# Editing a minibinder against 4-coumarate–CoA ligase

The surface covered on 4-coumarate–CoA ligase comprised an exposed β-strand edge, the acidic turn following it, and a neighbouring helix with alanines among its glutamates. The binder was an 81-residue miniprotein.

Target sequence: MDKEGWLHTGDIGYVDDDGEVFIVDRLKELIKYKGFHVAPAELEALLIAHPSISDAAVVPMRDEAAGEVPVAFVVRANGSDITQQEIKHYISNQVVSYKRINRVFFIDEIPKAPSGKILRKKLRARI

Starting binder: QELKELKKKNYIIIYDGKTYRAKFDVSQKGNKAFIKVTITDKNGKSQTFDFTNRVSKDFKVDKDFIGEYLTYALYLFKAQQ

Backbone model:
Amino acid sequence: MDKEGWLHTGDIGYVDDDGEVFIVDRLKELIKYKGFHVAPAELEALLIAHPSISDAAVVPMRDEAAGEVPVAFVVRANGSDITQQEIKHYISNQVVSYKRINRVFFIDEIPKAPSGKILRKKLRARI
Amino acid sequence: QELKELKKKNYIIIYDGKTYRAKFDVSQKGNKAFIKVTITDKNGKSQTFDFTNRVSKDFKVDKDFIGEYLTYALYLFKAQQ
């Protein structure tokens, strides 16, 4: 929260009909690439918009040079043969360079809590 | 029943100094859950996004659920501007 009591870059706030205000706090989920912050949710939204991708999750992978790099776990849509290179290209055309996906892993399903929240710790353990 | 309450609510999303209106269209039929989110900006431009393929059969409607799908819908809306 800044001096306006409101959002920093990458934070999203919302107010429901009852007037309750809440903020999606993503600071601990941000990927720290060479001092830049990369929001997994931004990359995930772009990935799931692709017709050949049915689900996706983005997590940090340790990198000696950059600190962390974004990597994606992707569930292909039925009948899709989309490749890692095609996915990386699709993202690179839509984001600034530091938000590019370093690596793509294919997986049968994204592990999630009952809320639908991605269980990123389980995905990070697979790297 | 949580789905019926969610369909009744309107949300105001605030991001990067701008505001958006959002509304869920959700239902469950047997083992399948359907979820769509409509984002409308201050100029009245509106788009609906379908997230049905992401909803687990064991989903729970709470702040994390709402926040996640509002966030995804907002990012997609902005990417298409």

All structures and outcomes described here are a structural model's predictions, plausible but unverified by experiment.

The binder's first strand paired with the target backbone at Gly13, Val15 and Asp17, while binder Lys9 formed salt bridges with target Asp16 and Asp18. The binder's helix lay across target Ile12, Tyr14, Ala41 and Ala45. Each variant was built on, and compared with, the best design so far, called the parent sequence. Residues below are the binder's unless assigned to the target.

## 1. Tyr11Val, Ile12Lys and Arg54Lys

In the first strand, Tyr11 rested on target Tyr14 and Asp16, and Ile12 paired with the backbone of target Val15. Arg54, in the fourth strand, touched target Ile48 and Asp55 and made a backbone hydrogen bond with target Lys112.

Under these edits, predicted affinity went up sharply, and the variant became the parent sequence. Val11 added contact with target Val15, Lys12 kept the pairing, and Lys54 had no settled partner. Leu76 now reached target Leu46 and Ala49. Valine's preference for strands may have helped, as may relief of repulsion between Arg54 and target Lys112, but their contributions could not be separated.

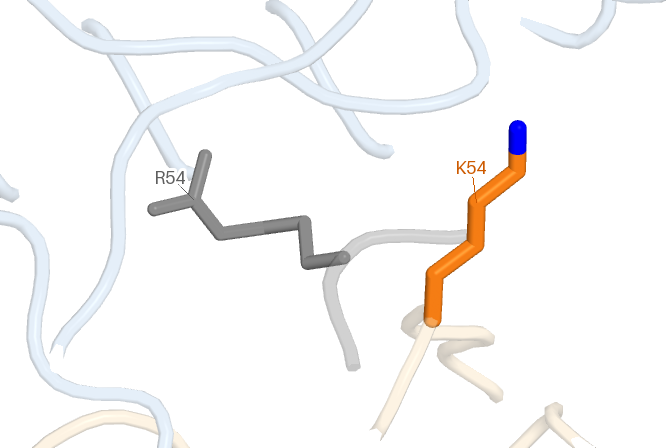
Arg54Lys, with the old binder superposed on the new pose; close-ups show the old side chain in gray, the new in orange and any target residues in blue. Only one of the repeated predictions is pictured each time, with dashes for its possible hydrogen bonds; the discussion ignores those that don't recur across predictions.

## 2. Lys12Phe, Thr52Leu and Lys63Trp

Lys12 paired with target Val15, and Thr52 in the fourth strand grazed target Ser54. On the helix, Lys63 formed a salt bridge with target Glu20 and leaned on target Phe22.

The model marked this as probably a much worse binder. The pose shifted: Phe12 kept the pairing, Leu52 met target Ala45, Ile48 and Ala49, and Trp63 lay against target Asp16 and Phe22. The added hydrophobic contact apparently did not repay losing the salt bridge and Tyr72's hydrogen bond to target Glu44.

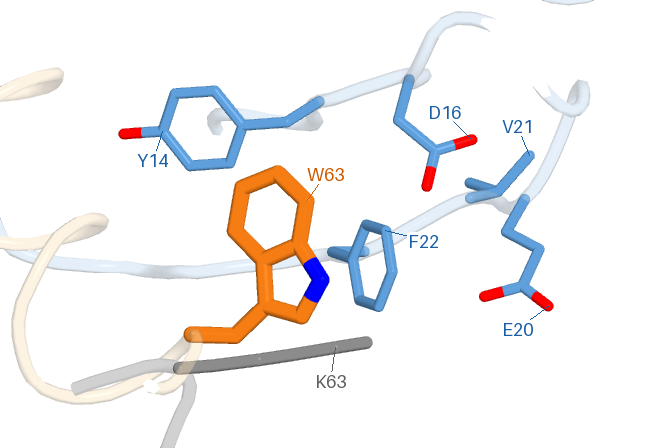
Lys63Trp beside target Asp16, Glu20 and Phe22.

## 3. Tyr15Asp

Tyr15, in the first strand, lay over target Gly10 and Ile12. The Tyr15Asp edit severely compromised predicted affinity. Aspartate still touched target Ile12 and gained a salt bridge with target Arg26, but contact with target Gly10 vanished and the binder moved. A broad ring probably covered this patch better than a small, strongly hydrated carboxylate.

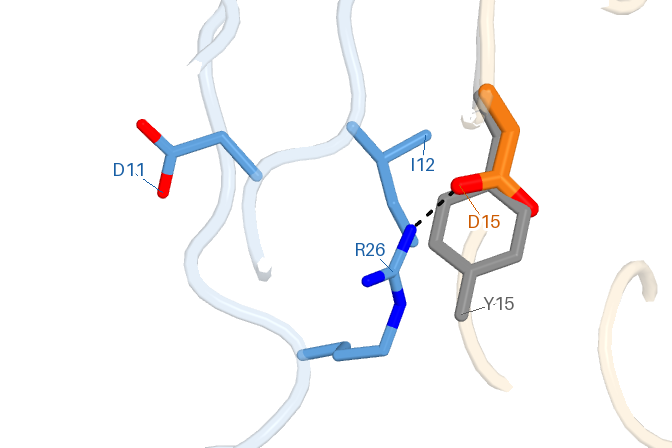
Tyr15Asp with target Asp11, Ile12 and Arg26, the old binder superposed on the new pose.

## 4. Val11Tyr, Thr71Asp and Tyr75Phe

Val11 contacted target Tyr14, Val15 and Asp16. On the helix, Thr71 sat against target Ile12, and Tyr75 against target Ala41 and Glu42.

The predicted direction for binding was steeply downward. The binder could not be placed reliably, so there were no new contacts to interpret. Pressing aspartate's charge against target Ile12 was one plausible cost, though the other edits may have contributed.

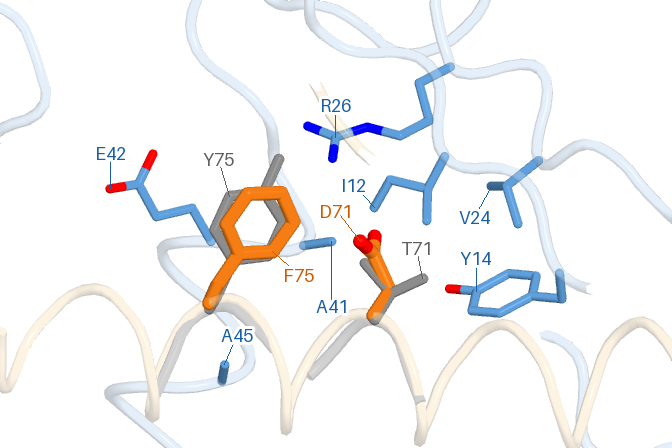
Thr71Asp and Tyr75Phe overlaid on the parent pose, near target Ile12, Arg26, Ala41 and Glu42.

## 5. Lys12Glu

Lys12 held target Val15 through backbone hydrogen bonding. Introduced into this binder, Lys12Glu was a neutral change for predicted binding and was not kept. Glutamate paired in the same way, suggesting that the backbone mattered here and the side chain's charge very little.

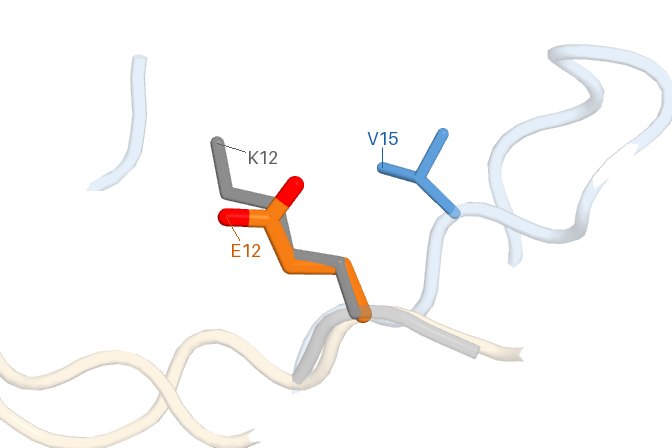
Lys12Glu opposite target Val15.

## 6. Lys63Arg

Lys63 offered its charge to target Glu20 and lay against target Phe22. Under Lys63Arg, computed affinity held steady, and the parent sequence stayed. Arginine preserved both interactions, as might be expected of another long, positive side chain, while Tyr15 picked up contact with target Asp11.

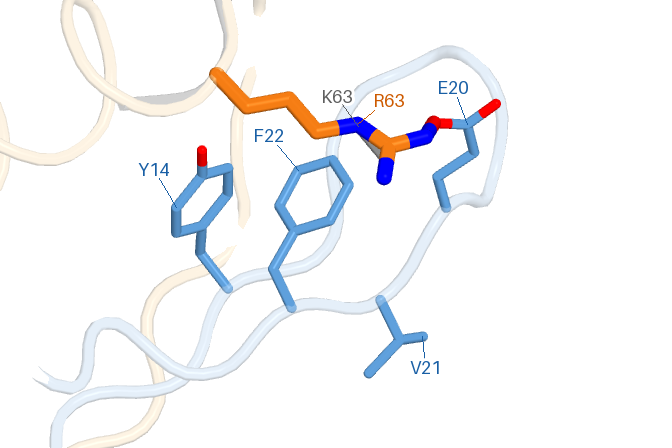
Lys63Arg with target Tyr14, Glu20, Val21 and Phe22.

## 7. Phe65Ala

Phe65, on the helix, only brushed target Ser115. The alanine variant was modelled as probably a far weaker binder. Ala65 brushed the same residue, so the contacts did not explain the drop. The ring may have supported the binder's own fold.

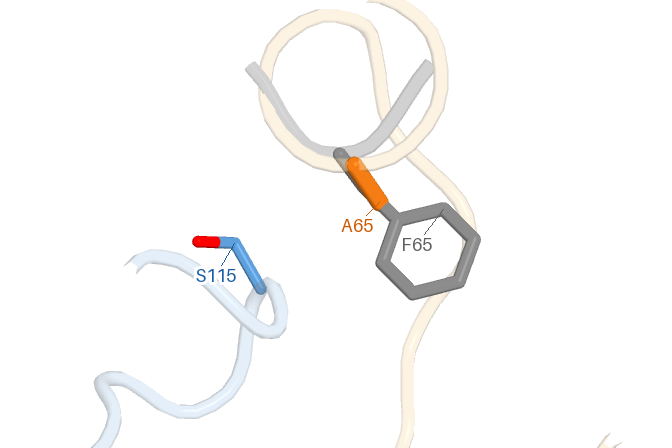
Phe65Ala near target Ser115.

## 8. Ile14His

Ile14 continued the first strand's backbone pairing at target Gly13. The Ile14His edit badly compromised modelled affinity. The binder adopted a different pose, with His14 pairing with target Val21 and Ile23, hydrogen-bonding to target Glu20 and touching target Phe22. Isoleucine, hydrophobic and β-branched, probably helped hold the strand in its original place.

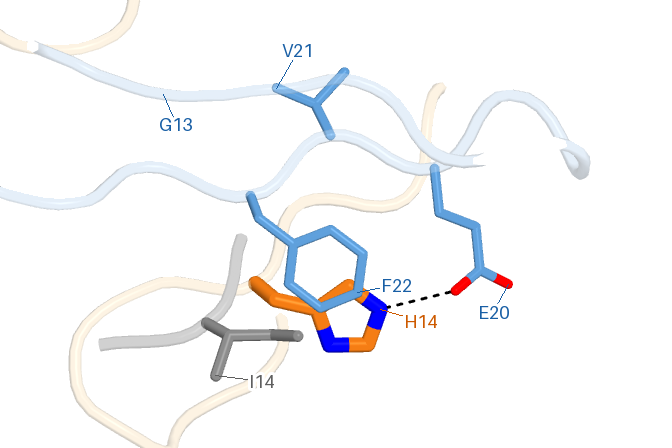
Ile14His with target Gly13, Glu20, Val21 and Phe22.

## 9. Leu76Gly

Leu76, late in the helix, nestled against target Ala45, Leu46 and Ala49. With glycine there, predicted binding turned sharply downward. Position 76 no longer made any lasting contact with the target. Those small target alanines presumably left room that leucine filled, and glycine may also have loosened the binder's helix.

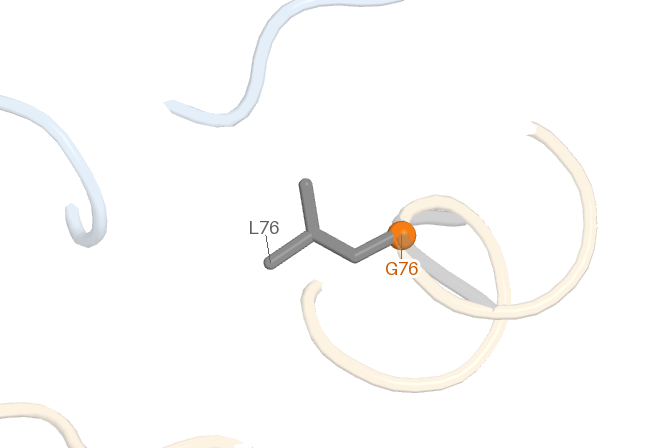
Leu76Gly, with the old binder superposed on the new pose.

## 10. Lys7Tyr

Lys7, early in the first strand, had no consistent target partner. Introduced here, Lys7Tyr was predicted to be neutral and was not carried forward. Tyr7 hydrogen-bonded to target Asp16, and Lys54 reached the target backbone at Ile48, His50 and Ile53. However, Lys9 lost its salt bridge to target Asp16, and Asn53 its hydrogen bond to target Lys112, so gains and losses may have cancelled.

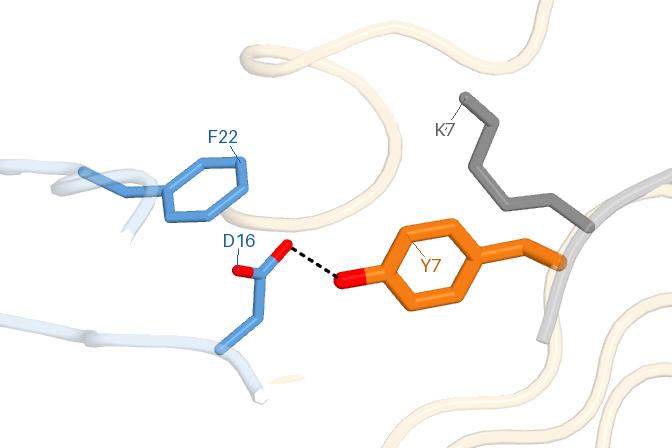
Lys7Tyr beside target Asp16 and Phe22.

## 11. Tyr15Asn

Tyr15 covered target Gly10 and Ile12 in the parent sequence. Under Tyr15Asn, predicted affinity went down. Asparagine touched target Ile12 and hydrogen-bonded to the backbone of target Asp11, but gave up target Gly10, and Tyr72 lost its bond to target Glu44. As with aspartate, a new polar interaction seemed a poor exchange for the ring.

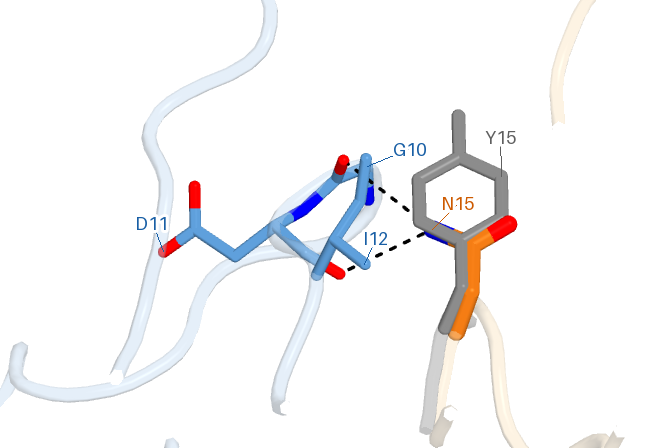
Tyr15Asn with target Gly10, Asp11 and Ile12, the old binder superposed on the new pose.

## 12. Thr71Ser

Thr71 pressed from the helix onto target Ile12. The serine variant was computed to be probably a much poorer binder. Ser71 only skimmed target Ile12 and Val24, the pose shifted, and Asn53 lost its bond to target Lys112. Since serine retains the hydroxyl, threonine's methyl group likely supplied the close fit.

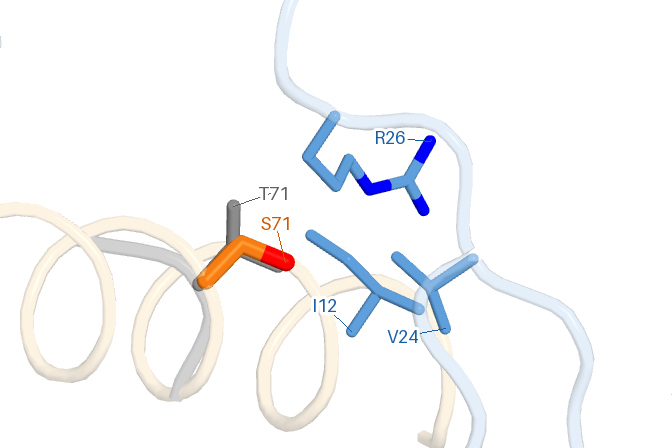
Thr71Ser with target Ile12, Val24 and Arg26, the old binder superposed on the new pose.

## 13. Phe51Trp, Asn53Ser and Tyr72Val

In the fourth strand, Phe51 touched target Ile48 and Asn53 hydrogen-bonded to target Lys112. Tyr72 stretched along target Ala41, Glu44, Ala45 and Ile48, hydrogen-bonding to the glutamate.

Together the edits greatly compromised expected affinity, and no dependable pose emerged. Valine is short and a poor helix former, so it probably could not replace Tyr72, although that edit was never tried alone.

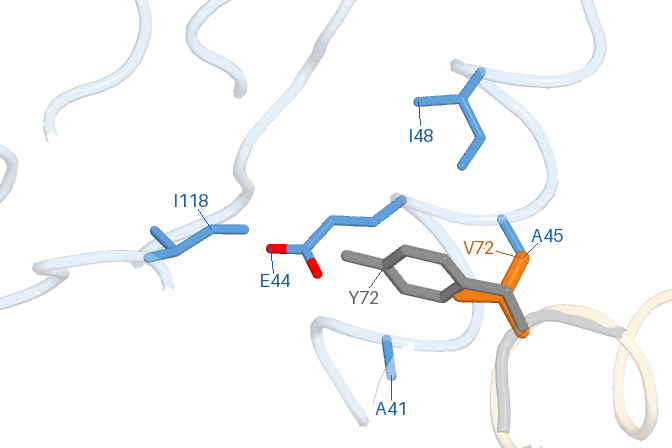
Tyr72Val overlaid on the parent pose, near target Ala41, Glu44, Ala45 and Ile48.

## 14. Tyr15Gln, Leu70Arg and Tyr72Phe

Tyr15 lay on target Gly10 and Ile12, Leu70 reached from the helix to target Tyr14, and Tyr72 lined the target helix, bonding to its Glu44.

Modelled binding headed steeply downward, and the binder's placement became uncertain. The edits removed a ring, put a charge at a hydrophobic contact and deleted a hydroxyl. Earlier results made position 15 a suspect without clearing the others.

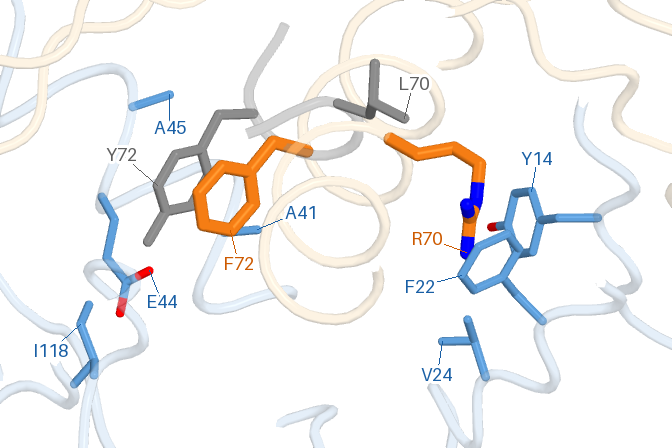
Tyr72Phe and Leu70Arg with target Tyr14, Phe22, Ala41 and Glu44.

## 15. Lys60Arg, Lys63Gln and Asp64His

Lys60, in the loop before the helix, grazed target Pro114 and Ser115. Lys63 engaged target Glu20 and Phe22, while Asp64 had no regular target contact.

Introduced together, these edits were neutral for predicted binding and were not retained. Arg60 still grazed target Pro114, Gln63 hydrogen-bonded to target Glu20 and stayed on target Phe22, and His64 met target Lys117. A hydrogen bond may have sufficed at position 63, unless the added contacts masked a loss.

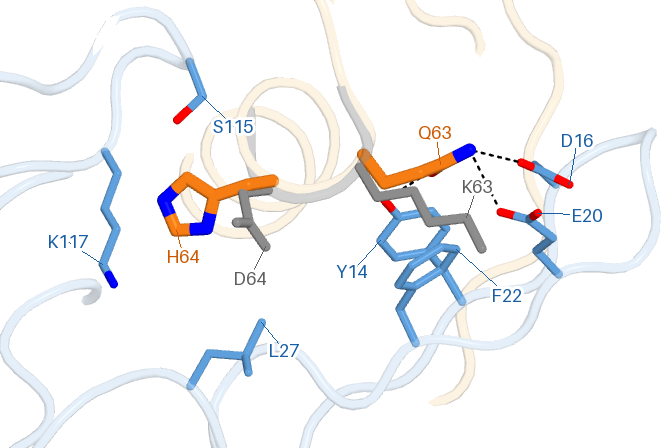
Lys63Gln and Asp64His with target Glu20, Phe22, Ser115 and Lys117.

## 16. Lys60Glu

Lys60 made only glancing contact with target Pro114 and Ser115. Under Lys60Glu, predicted affinity went up, and this variant became the parent sequence.

Glu60 itself had no stable target contact. Instead, Ser56 gained hydrogen bonds to the backbone of target Pro114, and Asn53 settled against target Gly116. The benefit therefore looked indirect. That target loop carries Lys112 and Lys117, so a negative charge may have let the binder's loop approach more comfortably than lysine or arginine did.

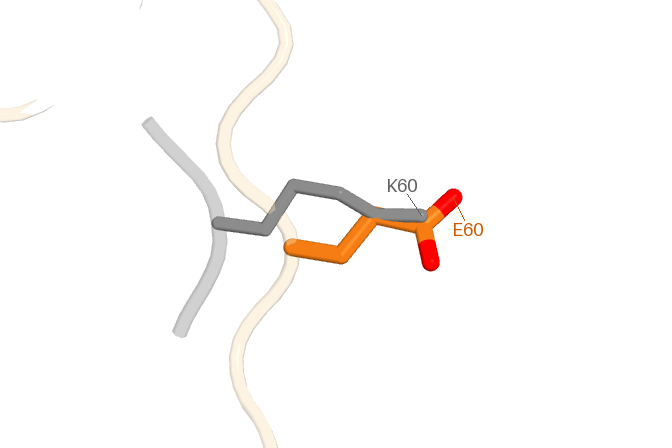
Lys60Glu in the binder's loop.

## 17. Val11Tyr, Lys12Glu and Lys54Arg

In the new parent sequence, Val11 touched target Tyr14 and Asp16, Lys12 paired with target Val15, and Lys54 formed a salt bridge with target Glu109.

The prediction was that this would probably be a far worse binder. The pose shifted, Tyr11 lost target Tyr14, and Glu12 kept the pairing. Arg54 left the salt bridge for target Ser54, Asp55 and Lys112. Because Lys12Glu alone had been neutral, the likelier cause was one or both reversions to the starting residues.

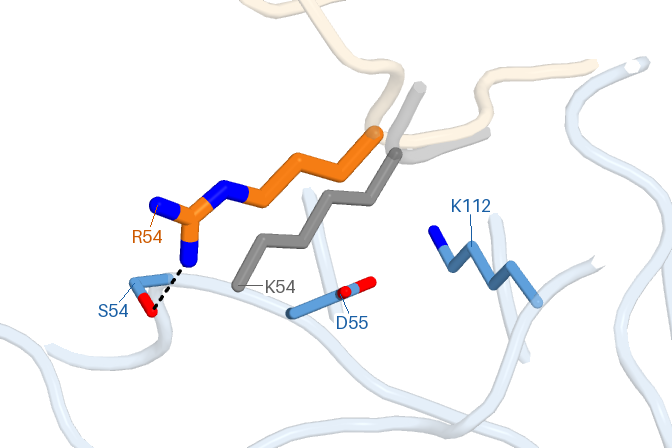
Lys54Arg with target Ser54, Asp55 and Lys112, the old binder superposed on the new pose.

## 18. Ser56Val, Tyr72Lys and Leu76Trp

Ser56 hydrogen-bonded to target Pro114, while Tyr72 and Leu76 together covered the target helix from Ala41 to Ala49. These edits heavily compromised computed affinity.

Val56 touched target Pro114 without hydrogen bonding, Lys72 made only a salt bridge with target Glu44, and Trp76 reached only target Ala49. Each site lost interactions, and any could have contributed. Tryptophan's extra bulk apparently fitted less well than leucine.

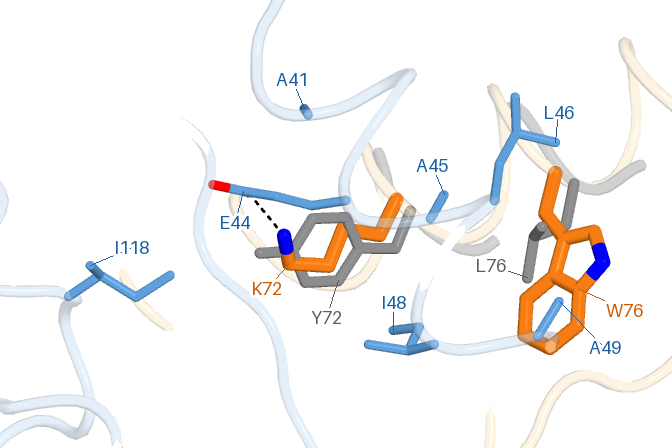
Tyr72Lys and Leu76Trp with target Ala41, Glu44, Ala45, Leu46 and Ala49.

## 19. Lys63Arg, Leu74Phe and Tyr75Phe

Along the helix, Lys63 engaged target Tyr14, Glu20 and Phe22, and Leu74 touched target Ile12. Tyr75 rested on target Ala41 and Glu42 and hydrogen-bonded to target Arg26.

The direction of predicted binding was strongly downward. Arg63 retained only target Phe22. Both phenylalanines contacted target Ile12, and Phe75 kept its packing but lost the hydrogen bond. Since Lys63Arg had been neutral in the earlier parent sequence, the missing hydroxyl or crowding at position 74 seemed more likely responsible.

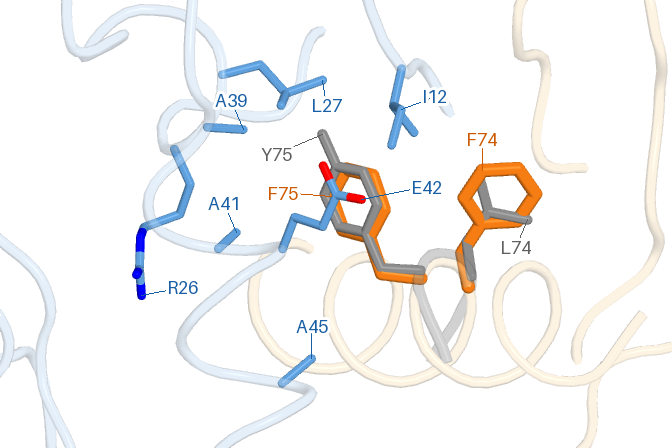
Tyr75Phe and Leu74Phe with target Ile12, Arg26, Ala41 and Glu42.

## The final design and what the target favors

The best design was variant 16, carrying Tyr11Val, Ile12Lys, Arg54Lys and Lys60Glu. It was predicted to bind far better than the start, with a confidently modelled interface.

Final binder: QELKELKKKNVKIIYDGKTYRAKFDVSQKGNKAFIKVTITDKNGKSQTFDFTNKVSKDFEVDKDFIGEYLTYALYLFKAQQ

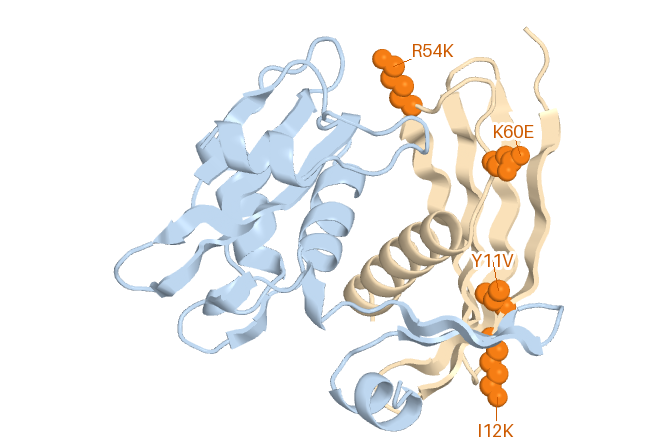
The whole final complex, with the target pale blue, the binder pale orange and side chains that differ from the start as orange spheres.

The predictions favored a binder strand paired along target Gly13 to Asp17, with isoleucine at position 14, tyrosine at 15 and possibly valine at 11. Lys9 complemented the acidic turn, while position 12 accepted either charge.

On the binder's helix, they favored closely fitting side chains: Thr71 against target Ile12, Leu76 over the target's alanines, and Phe65, perhaps for the fold. Leucines at 70 and 74 and hydrogen-bonding tyrosines at 72 and 75 also appeared valuable, though they were changed only in combinations. Position 63 suited a long hydrogen-bond donor reaching target Glu20. Near the target's lysine-bearing loop, the preferred arrangement had Glu60, with Asn53, Lys54 and Ser56 making the polar contacts.

The predictions argued against shrinking the packed residues or exchanging them for polar ones, even when the replacement gained a salt bridge or hydrogen bond.